# Side-chain replacements in a nanobody against antibiotic biosynthesis monooxygenase

Target, antibiotic biosynthesis monooxygenase from the Terrabacteria group: MSEITVVATIHPKPGHADALIREMQANAANVHNEPGCLHYTYHRGIDDPDAIVVIERWASEAALQDHAAAPHMAAFSARAQEHRDAPADVVRYEMVPIDGDPAKSHF

Starting nanobody, numbered sequentially along the chain: DVQLVESGGGLVQAGGSLGLSCAASGTIFDFNVMGWYRQAPGKQREMVATSTSYGTAFYADSAKGRFTISRDNAKNTVYLQMNSLKPEDTAVYYCNYRDARQTWGGDEYWGQGTQVTVSS

This is the structural model for those sequences.
Amino acid sequence: MSEITVVATIHPKPGHADALIREMQANAANVHNEPGCLHYTYHRGIDDPDAIVVIERWASEAALQDHAAAPHMAAFSARAQEHRDAPADVVRYEMVPIDGDPAKSHF
Amino acid sequence: DVQLVESGGGLVQAGGSLGLSCAASGTIFDFNVMGWYRQAPGKQREMVATSTSYGTAFYADSAKGRFTISRDNAKNTVYLQMNSLKPEDTAVYYCNYRDARQTWGGDEYWGQGTQVTVSS
Repeated sequence: MSEITVVATIHPKPGHADALIREMQANAANVHNEPGCLHYTYHRGIDDPDAIVVIERWASEAALQDHAAAPHMAAFSARAQEHRDAPADVVRYEMVPIDGDPAKSHF
Repeated sequence: DVQLVESGGGLVQAGGSLGLSCAASGTIFDFNVMGWYRQAPGKQREMVATSTSYGTAFYADSAKGRFTISRDNAKNTVYLQMNSLKPEDTAVYYCNYRDARQTWGGDEYWGQGTQVTVSS
């Protein structure tokens, strides 16, 4: 019922985007294995290769808190710290229901 | 904006037990993670245990089976019960409080630390 969509905008240091993405990719399986993770993908700007967005779906607020507290996220943050200029901009959304093709109305 | 008050540290013989507590006050986040980290002399600070406001607990491998984290949300207080203590558990133990809505570098607060010393 209380599924949460998260869009996180990541701020790599100049010249560090590739290294940061590699650290993110190395952690992806850990995140996908979290029971409450419904979707977790990385996106790089077509017009700005330093623009990085993470698009996420979580089963509940509790699942999102578990993600924030997970040891693999703490380990990832320690490795990623040298590649970032600023904290991510994290915004939470509620998906608006659409009556239509299920394959096109949900991610 | 968040103040953390730790208590419960001290000197204990190997094999013994200690209970730590940490109370948070000030600007409390609705969704938060509280936890315990430790730092031994000459070493980096490491996670020991964390707990979400929903009660999910995570433990470092060194703590599993020996340490139990719990919390009282009404008091904004987190507890760490440490059993079967070993000399290598000797460290300053720090309470940590952070915004659970921010998984990438959100607001984070630390206590002053409480010394735990385990003698052989």

All structures and binding effects were computational predictions, not measurements.

## Ala100Gln

Ala100Gln, in the nanobody's CDR3, was predicted to be deleterious. Alanine had rested against the target's Gln65. With glutamine, no reliable binding mode emerged, leaving the cause unclear, and the starting design remained the reference.

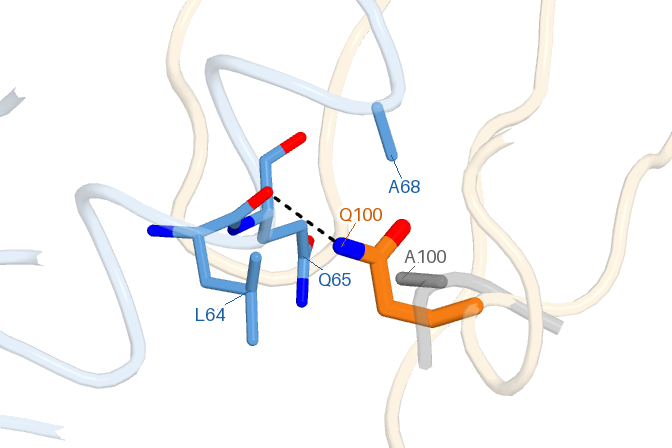
Ala100Gln near Leu64, Gln65 and Ala68, with the old side chain gray, the new one orange and target residues blue. Dashes in these pictures mark polar contacts in a single prediction; the text counts only contacts that most of the models share.

## Tyr54Phe

In CDR2, Tyr54Phe was predicted to be neutral and was not retained. Phenylalanine gave up the hydrogen bond to target Glu61 but still lay against Glu61, Ala62 and Gln65, suggesting that the ring mattered more than its hydroxyl.

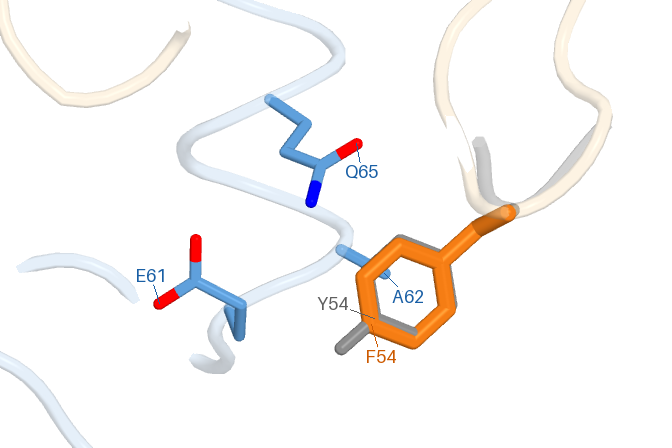
Tyr54Phe beside target Glu61, Ala62 and Gln65.

## Gln102Lys

The CDR3 replacement Gln102Lys was also predicted to be neutral, and the reference stood. Glutamine had leaned on target Val90, whereas lysine found no lasting partner. That contact apparently contributed little.

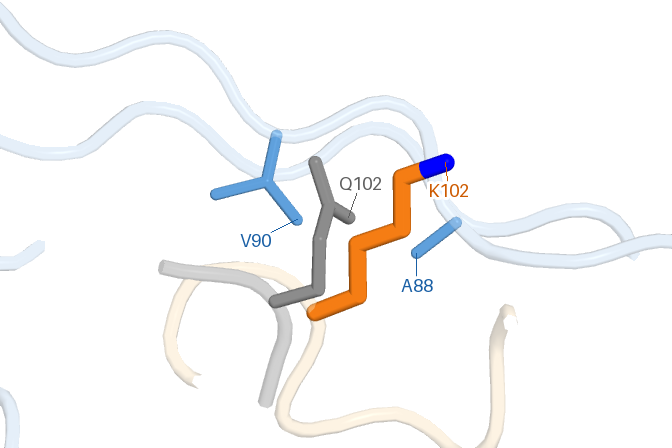
Gln102Lys near target Ala88 and Val90.

## Arg98Lys

Arg98Lys, in CDR3, was predicted to be beneficial and became the reference. Lysine preserved both the positive charge and the hydrogen bond to the backbone of target Ala68. Elsewhere, the nanobody's Met47 reached target Ala74, while its Trp104 gained packing against Ala8 and a hydrogen bond to Glu56. The slimmer side chain may have let the surrounding interface settle more closely.

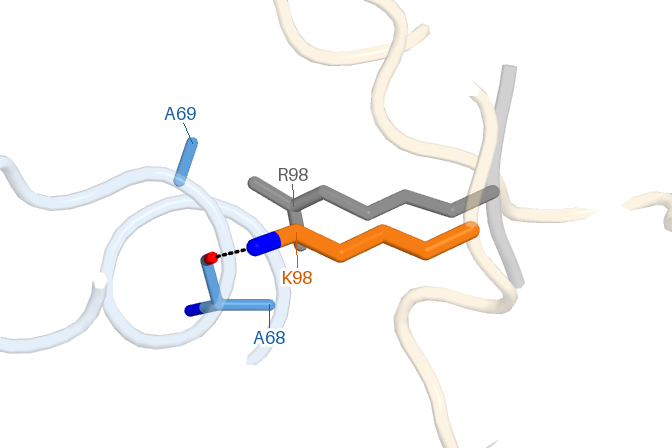
Arg98Lys beside target Ala68 and Ala69.

## Ser53Asp, Tyr59Phe and Arg101Asp

A candidate combining Ser53Asp and Tyr59Phe in CDR2 with Arg101Asp in CDR3 was predicted to be deleterious and was set aside. Asp53 kept a side-chain hydrogen bond to target Gln65, but the one from its backbone disappeared. Phe59, like tyrosine, only grazed target Pro71. Asp101 turned a like-charge encounter with target Arg92 into a salt bridge, while sacrificing arginine's bridge to Glu61. The decline could not be assigned to any one replacement.

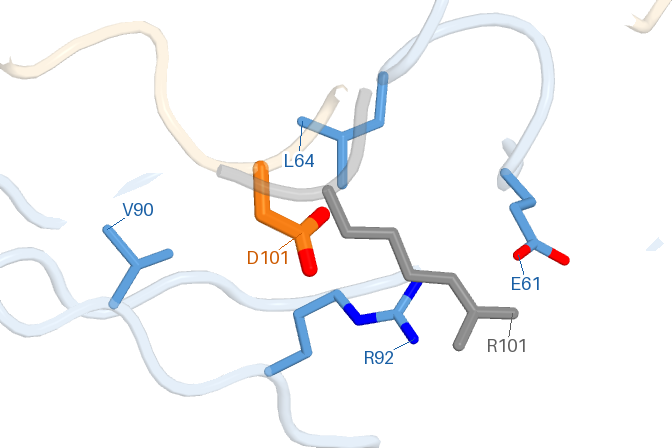
Arg101Asp among target Glu61, Leu64, Val90 and Arg92.

## Tyr59Lys

Tyr59Lys was predicted to be deleterious, so tyrosine stayed. Its glancing contact with target Pro71 vanished. Although the nanobody's Tyr54 gained a hydrogen bond to target Glu61, its Thr50 lost one to the Ala69 backbone, and its Val33 and Met47 lost packing. Tyr59 may have acted indirectly, by supporting the binding face.

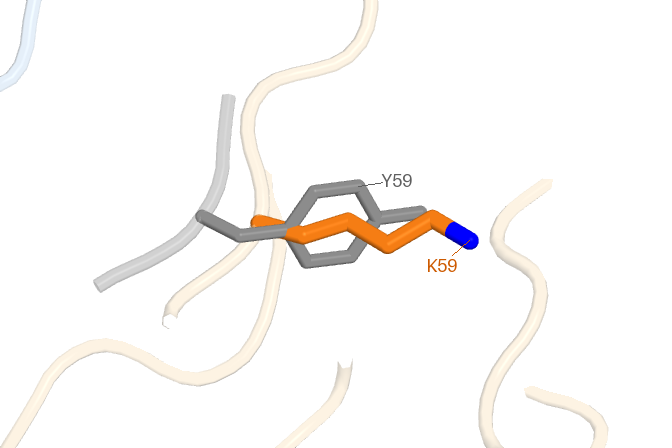
Tyr59Lys, with no target residue close enough to be drawn.

## Gly105Asp

The effect of Gly105Asp, in CDR3, was predicted to be deleterious, and it was dropped. Where glycine had skimmed target Arg84 and Pro87, aspartate formed a salt bridge with Arg84, packed against Pro87 and hydrogen-bonded to the Ala88 backbone. However, neighboring nanobody Trp104, while gaining contact with Arg84, lost Ala8 and Glu56. Attractive local chemistry may have come at the cost of the tryptophan's fit.

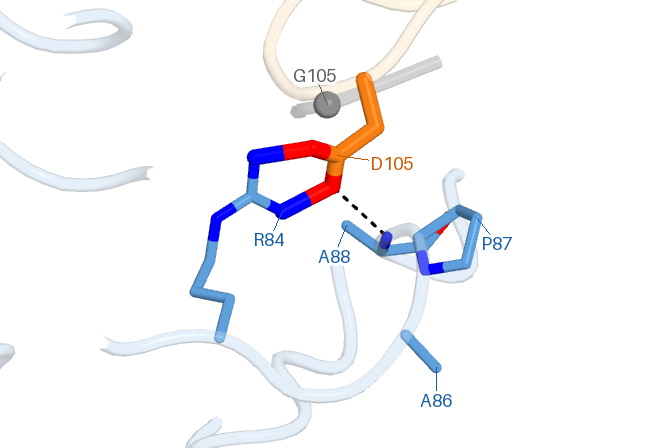
Gly105Asp beside target Arg84, Ala86, Pro87 and Ala88.

## Thr103Leu

Thr103Leu, in CDR3, was predicted to be neutral and was not adopted. Leucine covered target His67 and Ala68 as threonine had, and nanobody Gln102 gained a hydrogen bond to the Ala88 backbone. The site seemed to tolerate extra bulk without rewarding it.

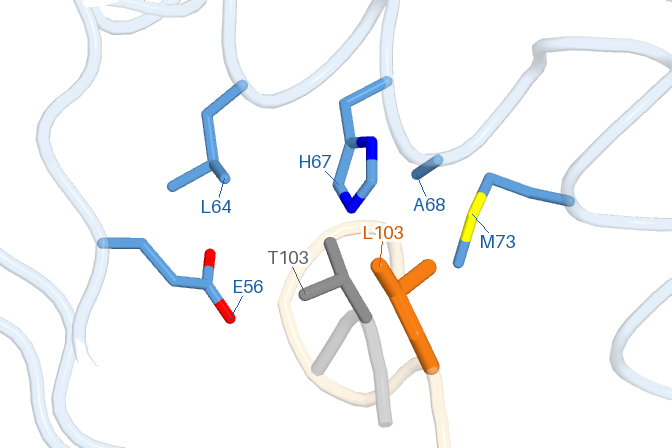
Thr103Leu near target Glu56, Leu64, His67, Ala68 and Met73.

## Gln102Gly

Gln102Gly was predicted to be beneficial, giving a new reference. Glutamine had by then only brushed target Ala88 and Val90, and glycine made no persistent contact. Instead, the nanobody's Val33 shifted from target Ala68 to Gln65, its Ala100 moved from Gln65 to Leu64, and its Arg101 met Val90, although Lys98 lost its hydrogen bond. Since lysine here had been neutral, glycine's backbone freedom was a plausible source of the gain.

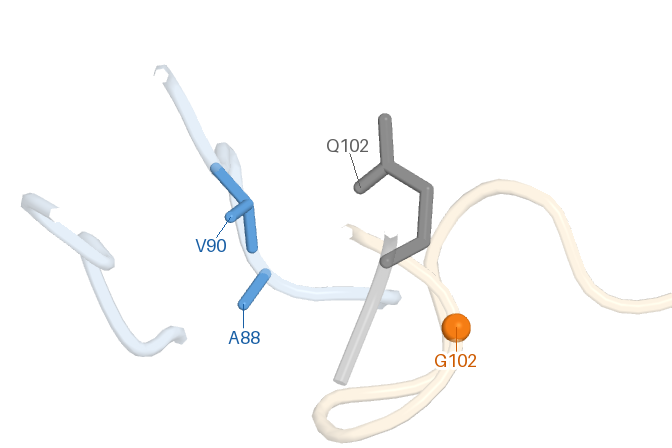
Gln102Gly near target Ala88 and Val90.

## Asn32Ser, Val33Ile and Trp104Phe

Together, Asn32Ser and Val33Ile in CDR1 and Trp104Phe in CDR3 were predicted to be strongly deleterious, and none was kept. Residue 32 remained marginal, and residue 33 exchanged target Gln65 for Ala68 while holding Ala69.

Trp104 had occupied a largely hydrophobic pocket formed by target Ala8, Ile10, Met24, Val54, Phe76, Ala88 and Val90. Phenylalanine no longer reached Ala8, Val54 or Val90, and the hydrogen bonds to Glu56, Arg84 and Ala88 disappeared. An underfilled pocket was a plausible cause, but no candidate isolated it, and nanobody Thr50 also lost its hold on Ala69.

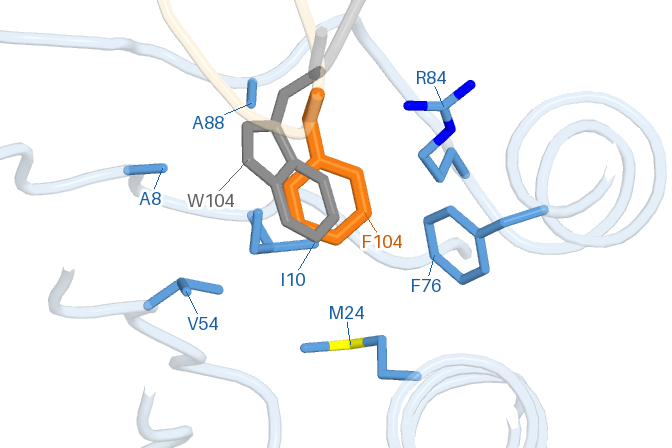
Trp104Phe among target Ala8, Ile10, Met24, Val54, Phe76, Arg84 and Ala88.

## Thr103Ser

Thr103Ser was predicted to be deleterious and was discarded. Threonine's packing on target His67 and Ala68 dwindled to light touches, despite a new hydrogen bond from nanobody Trp104 to target Tyr40. Given leucine's neutrality, the position appeared to need some nonpolar bulk.

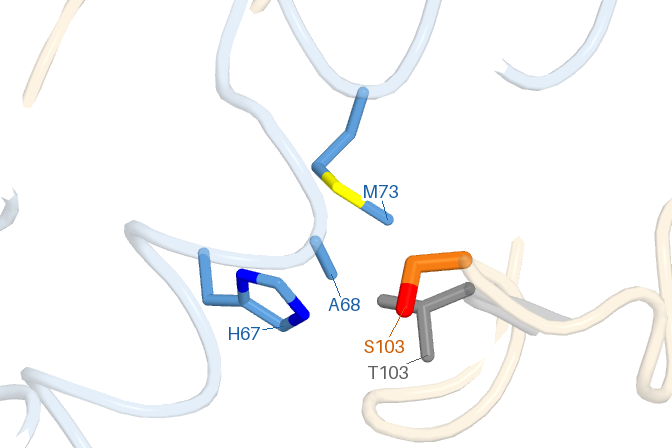
Thr103Ser beside target His67, Ala68 and Met73.

## Phe58Ile

A strongly deleterious effect was predicted for Phe58Ile, in CDR2, and the reference was unchanged. The ring had spanned target Asp66, Ala69 and Pro71, whereas the isoleucine candidate could not be placed with confidence. Hydrophobicity alone seemed insufficient.

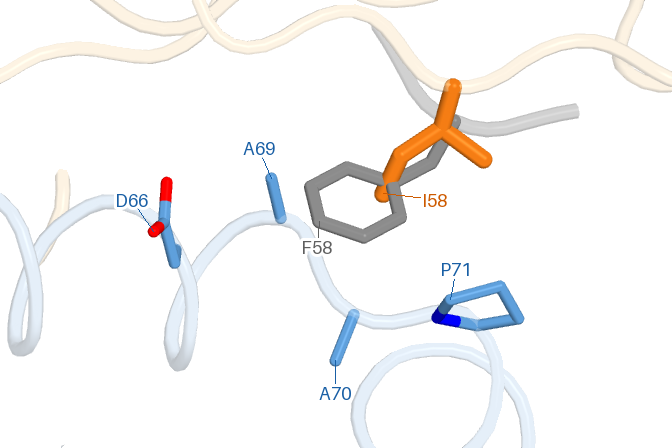
Phe58Ile near target Asp66, Ala69, Ala70 and Pro71.

## Val33Ala

Val33Ala was predicted to be strongly deleterious, so valine remained. It had fitted against target Gln65 and Ala69, and shortening it left no dependable model of the complex. Its methyl groups probably filled space against the helix that alanine could not.

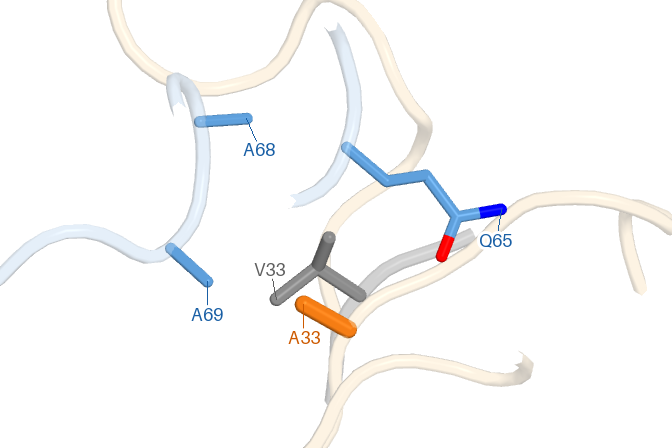
Val33Ala near target Gln65, Ala68 and Ala69.

## Phe58Gln

Phe58Gln was predicted to be strongly deleterious and was rejected. The complex again became uncertain without the ring over target Asp66, Ala69 and Pro71. With both aliphatic and polar substitutes faring badly, a flat aromatic face appeared to suit this patch.

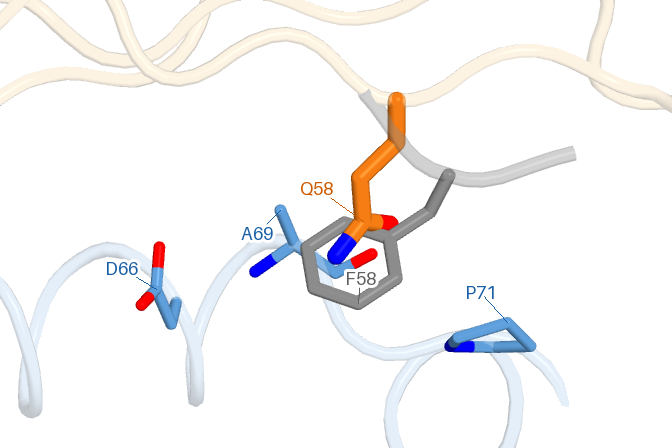
Phe58Gln near target Asp66, Ala69 and Pro71.

## Tyr54Val

For Tyr54Val, the effect was predicted to be deleterious, and tyrosine was retained. Valine withdrew from target Glu61 and Ala62 and scarcely reached Gln65. Read alongside the neutral phenylalanine, this suggested that a ring's reach along the helix was what counted.

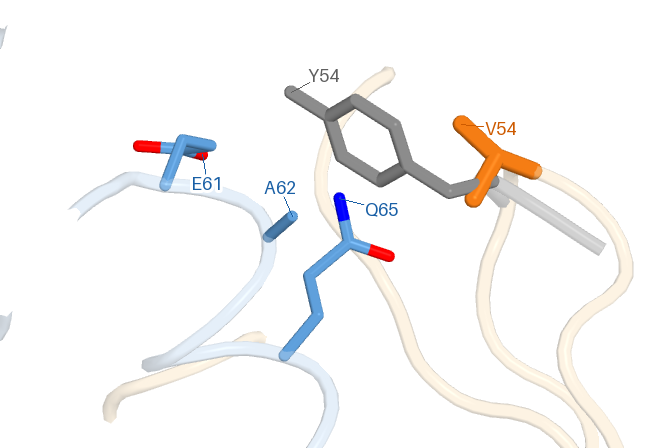
Tyr54Val near target Glu61, Ala62 and Gln65.

## Thr50Arg

Thr50Arg, in CDR2, was predicted to be strongly deleterious and went no further. Arginine still lay against target Ala69, but hydrogen-bonded to the backbone of Ala68 instead of Ala69. The nanobody's Val33, Met47 and Ala100 all lost contacts, suggesting that the long, charged side chain disturbed a close fit.

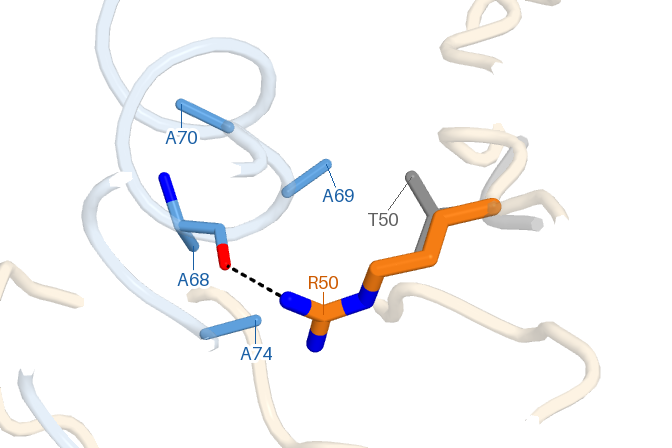
Thr50Arg beside target Ala68, Ala69, Ala70 and Ala74.

## Gly105Thr

Gly105Thr was predicted to be deleterious, leaving glycine in place. Threonine merely grazed target Ala88, and nanobody Trp104 lost its backbone hydrogen bond to target Arg84. As with aspartate, adding a side chain seemed to alter how the adjacent tryptophan sat.

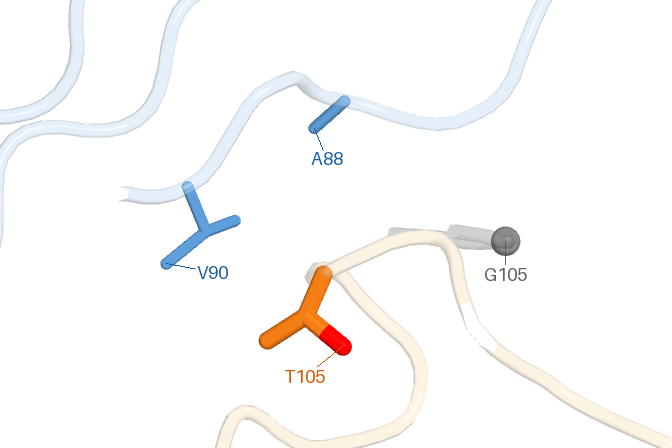
Gly105Thr near target Ala88 and Val90, with the old binder laid onto the new pose.

## Ala100Phe

Ala100Phe was predicted to be beneficial and became the reference. Alanine had touched target Leu64, whereas phenylalanine extended to Val90 and Arg92 on a target strand. A ring can cover both a valine and an arginine's flat face, which may have outweighed the loss of nanobody Trp104's hydrogen bond to Arg84. Polar glutamine, tried in an earlier reference, had lacked such a surface.

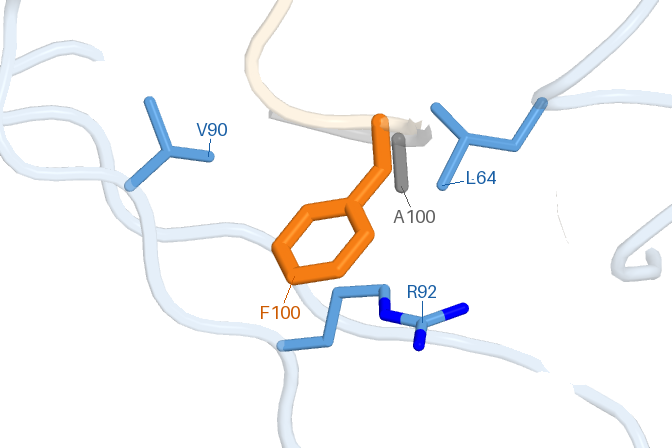
Ala100Phe among target Leu64, Val90 and Arg92.

## Ser53Gln, Thr56Ser and Asp107Val

The combination of Ser53Gln and Thr56Ser in CDR2 with Asp107Val in CDR3 was predicted to be beneficial and was carried forward. Gln53 preserved serine's hydrogen bonding to target Gln65 and added packing against it. Ser56 kept the hydrogen bond to target Asp66 but shed threonine's packing, and residue 107 had no stable partner before or after. The nanobody's Tyr54 and Lys98 regained hydrogen bonds to target Glu61 and the Ala68 backbone. Credit could not be divided among the replacements.

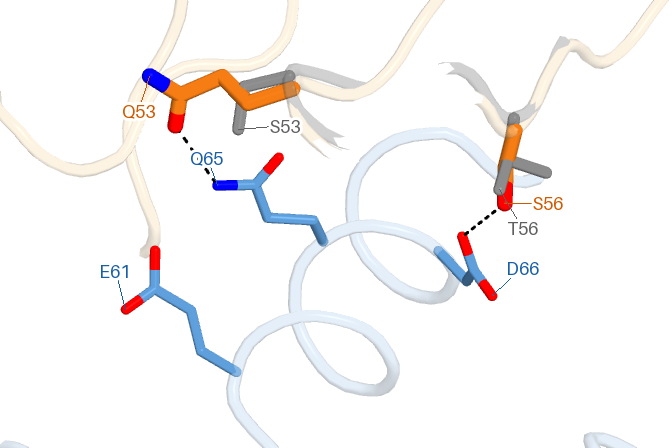
Ser53Gln and Thr56Ser beside target Glu61, Gln65 and Asp66.

## The resulting design

The best design carried Ser53Gln, Thr56Ser, Arg98Lys, Ala100Phe, Gln102Gly and Asp107Val. It was predicted to be far better than the starting nanobody, with a confidently modelled interface.

Final sequence: DVQLVESGGGLVQAGGSLGLSCAASGTIFDFNVMGWYRQAPGKQREMVATSTQYGSAFYADSAKGRFTISRDNAKNTVYLQMNSLKPEDTAVYYCNYKDFRGTWGGVEYWGQGTQVTVSS

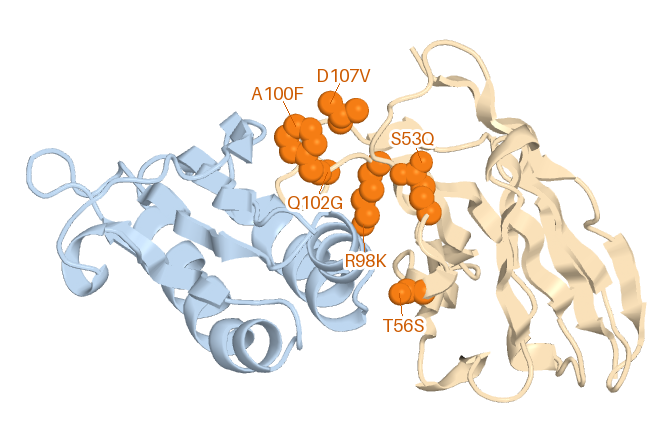
The final complex, with the target pale blue, the nanobody pale orange and side chains differing from the start as orange spheres.

## What the predictions favored

Along the target's helical face, from Glu61 to Ala74, the predictions favored close shape matching: aromatic rings at nanobody positions 54 and 58, valine at 33 and compact threonine at 50. Polar residues at 53 and 56 supplied hydrogen bonds to target Gln65 and Asp66, and lysine was preferred to arginine at 98, facing the Ala68 backbone.

In CDR3, they favored phenylalanine at 100 over target Val90 and Arg92, some nonpolar bulk at 103, and glycines at 102 and 105. Trp104 filled the target's hydrophobic pocket, although its importance was never tested alone.

They disfavored removing the ring at nanobody position 54 or 58, shrinking 33 or 103, and placing arginine at 50, lysine at 59, glutamine at 100 or a side chain at 105. New salt bridges did not ensure better predicted binding when existing contacts were lost in exchange.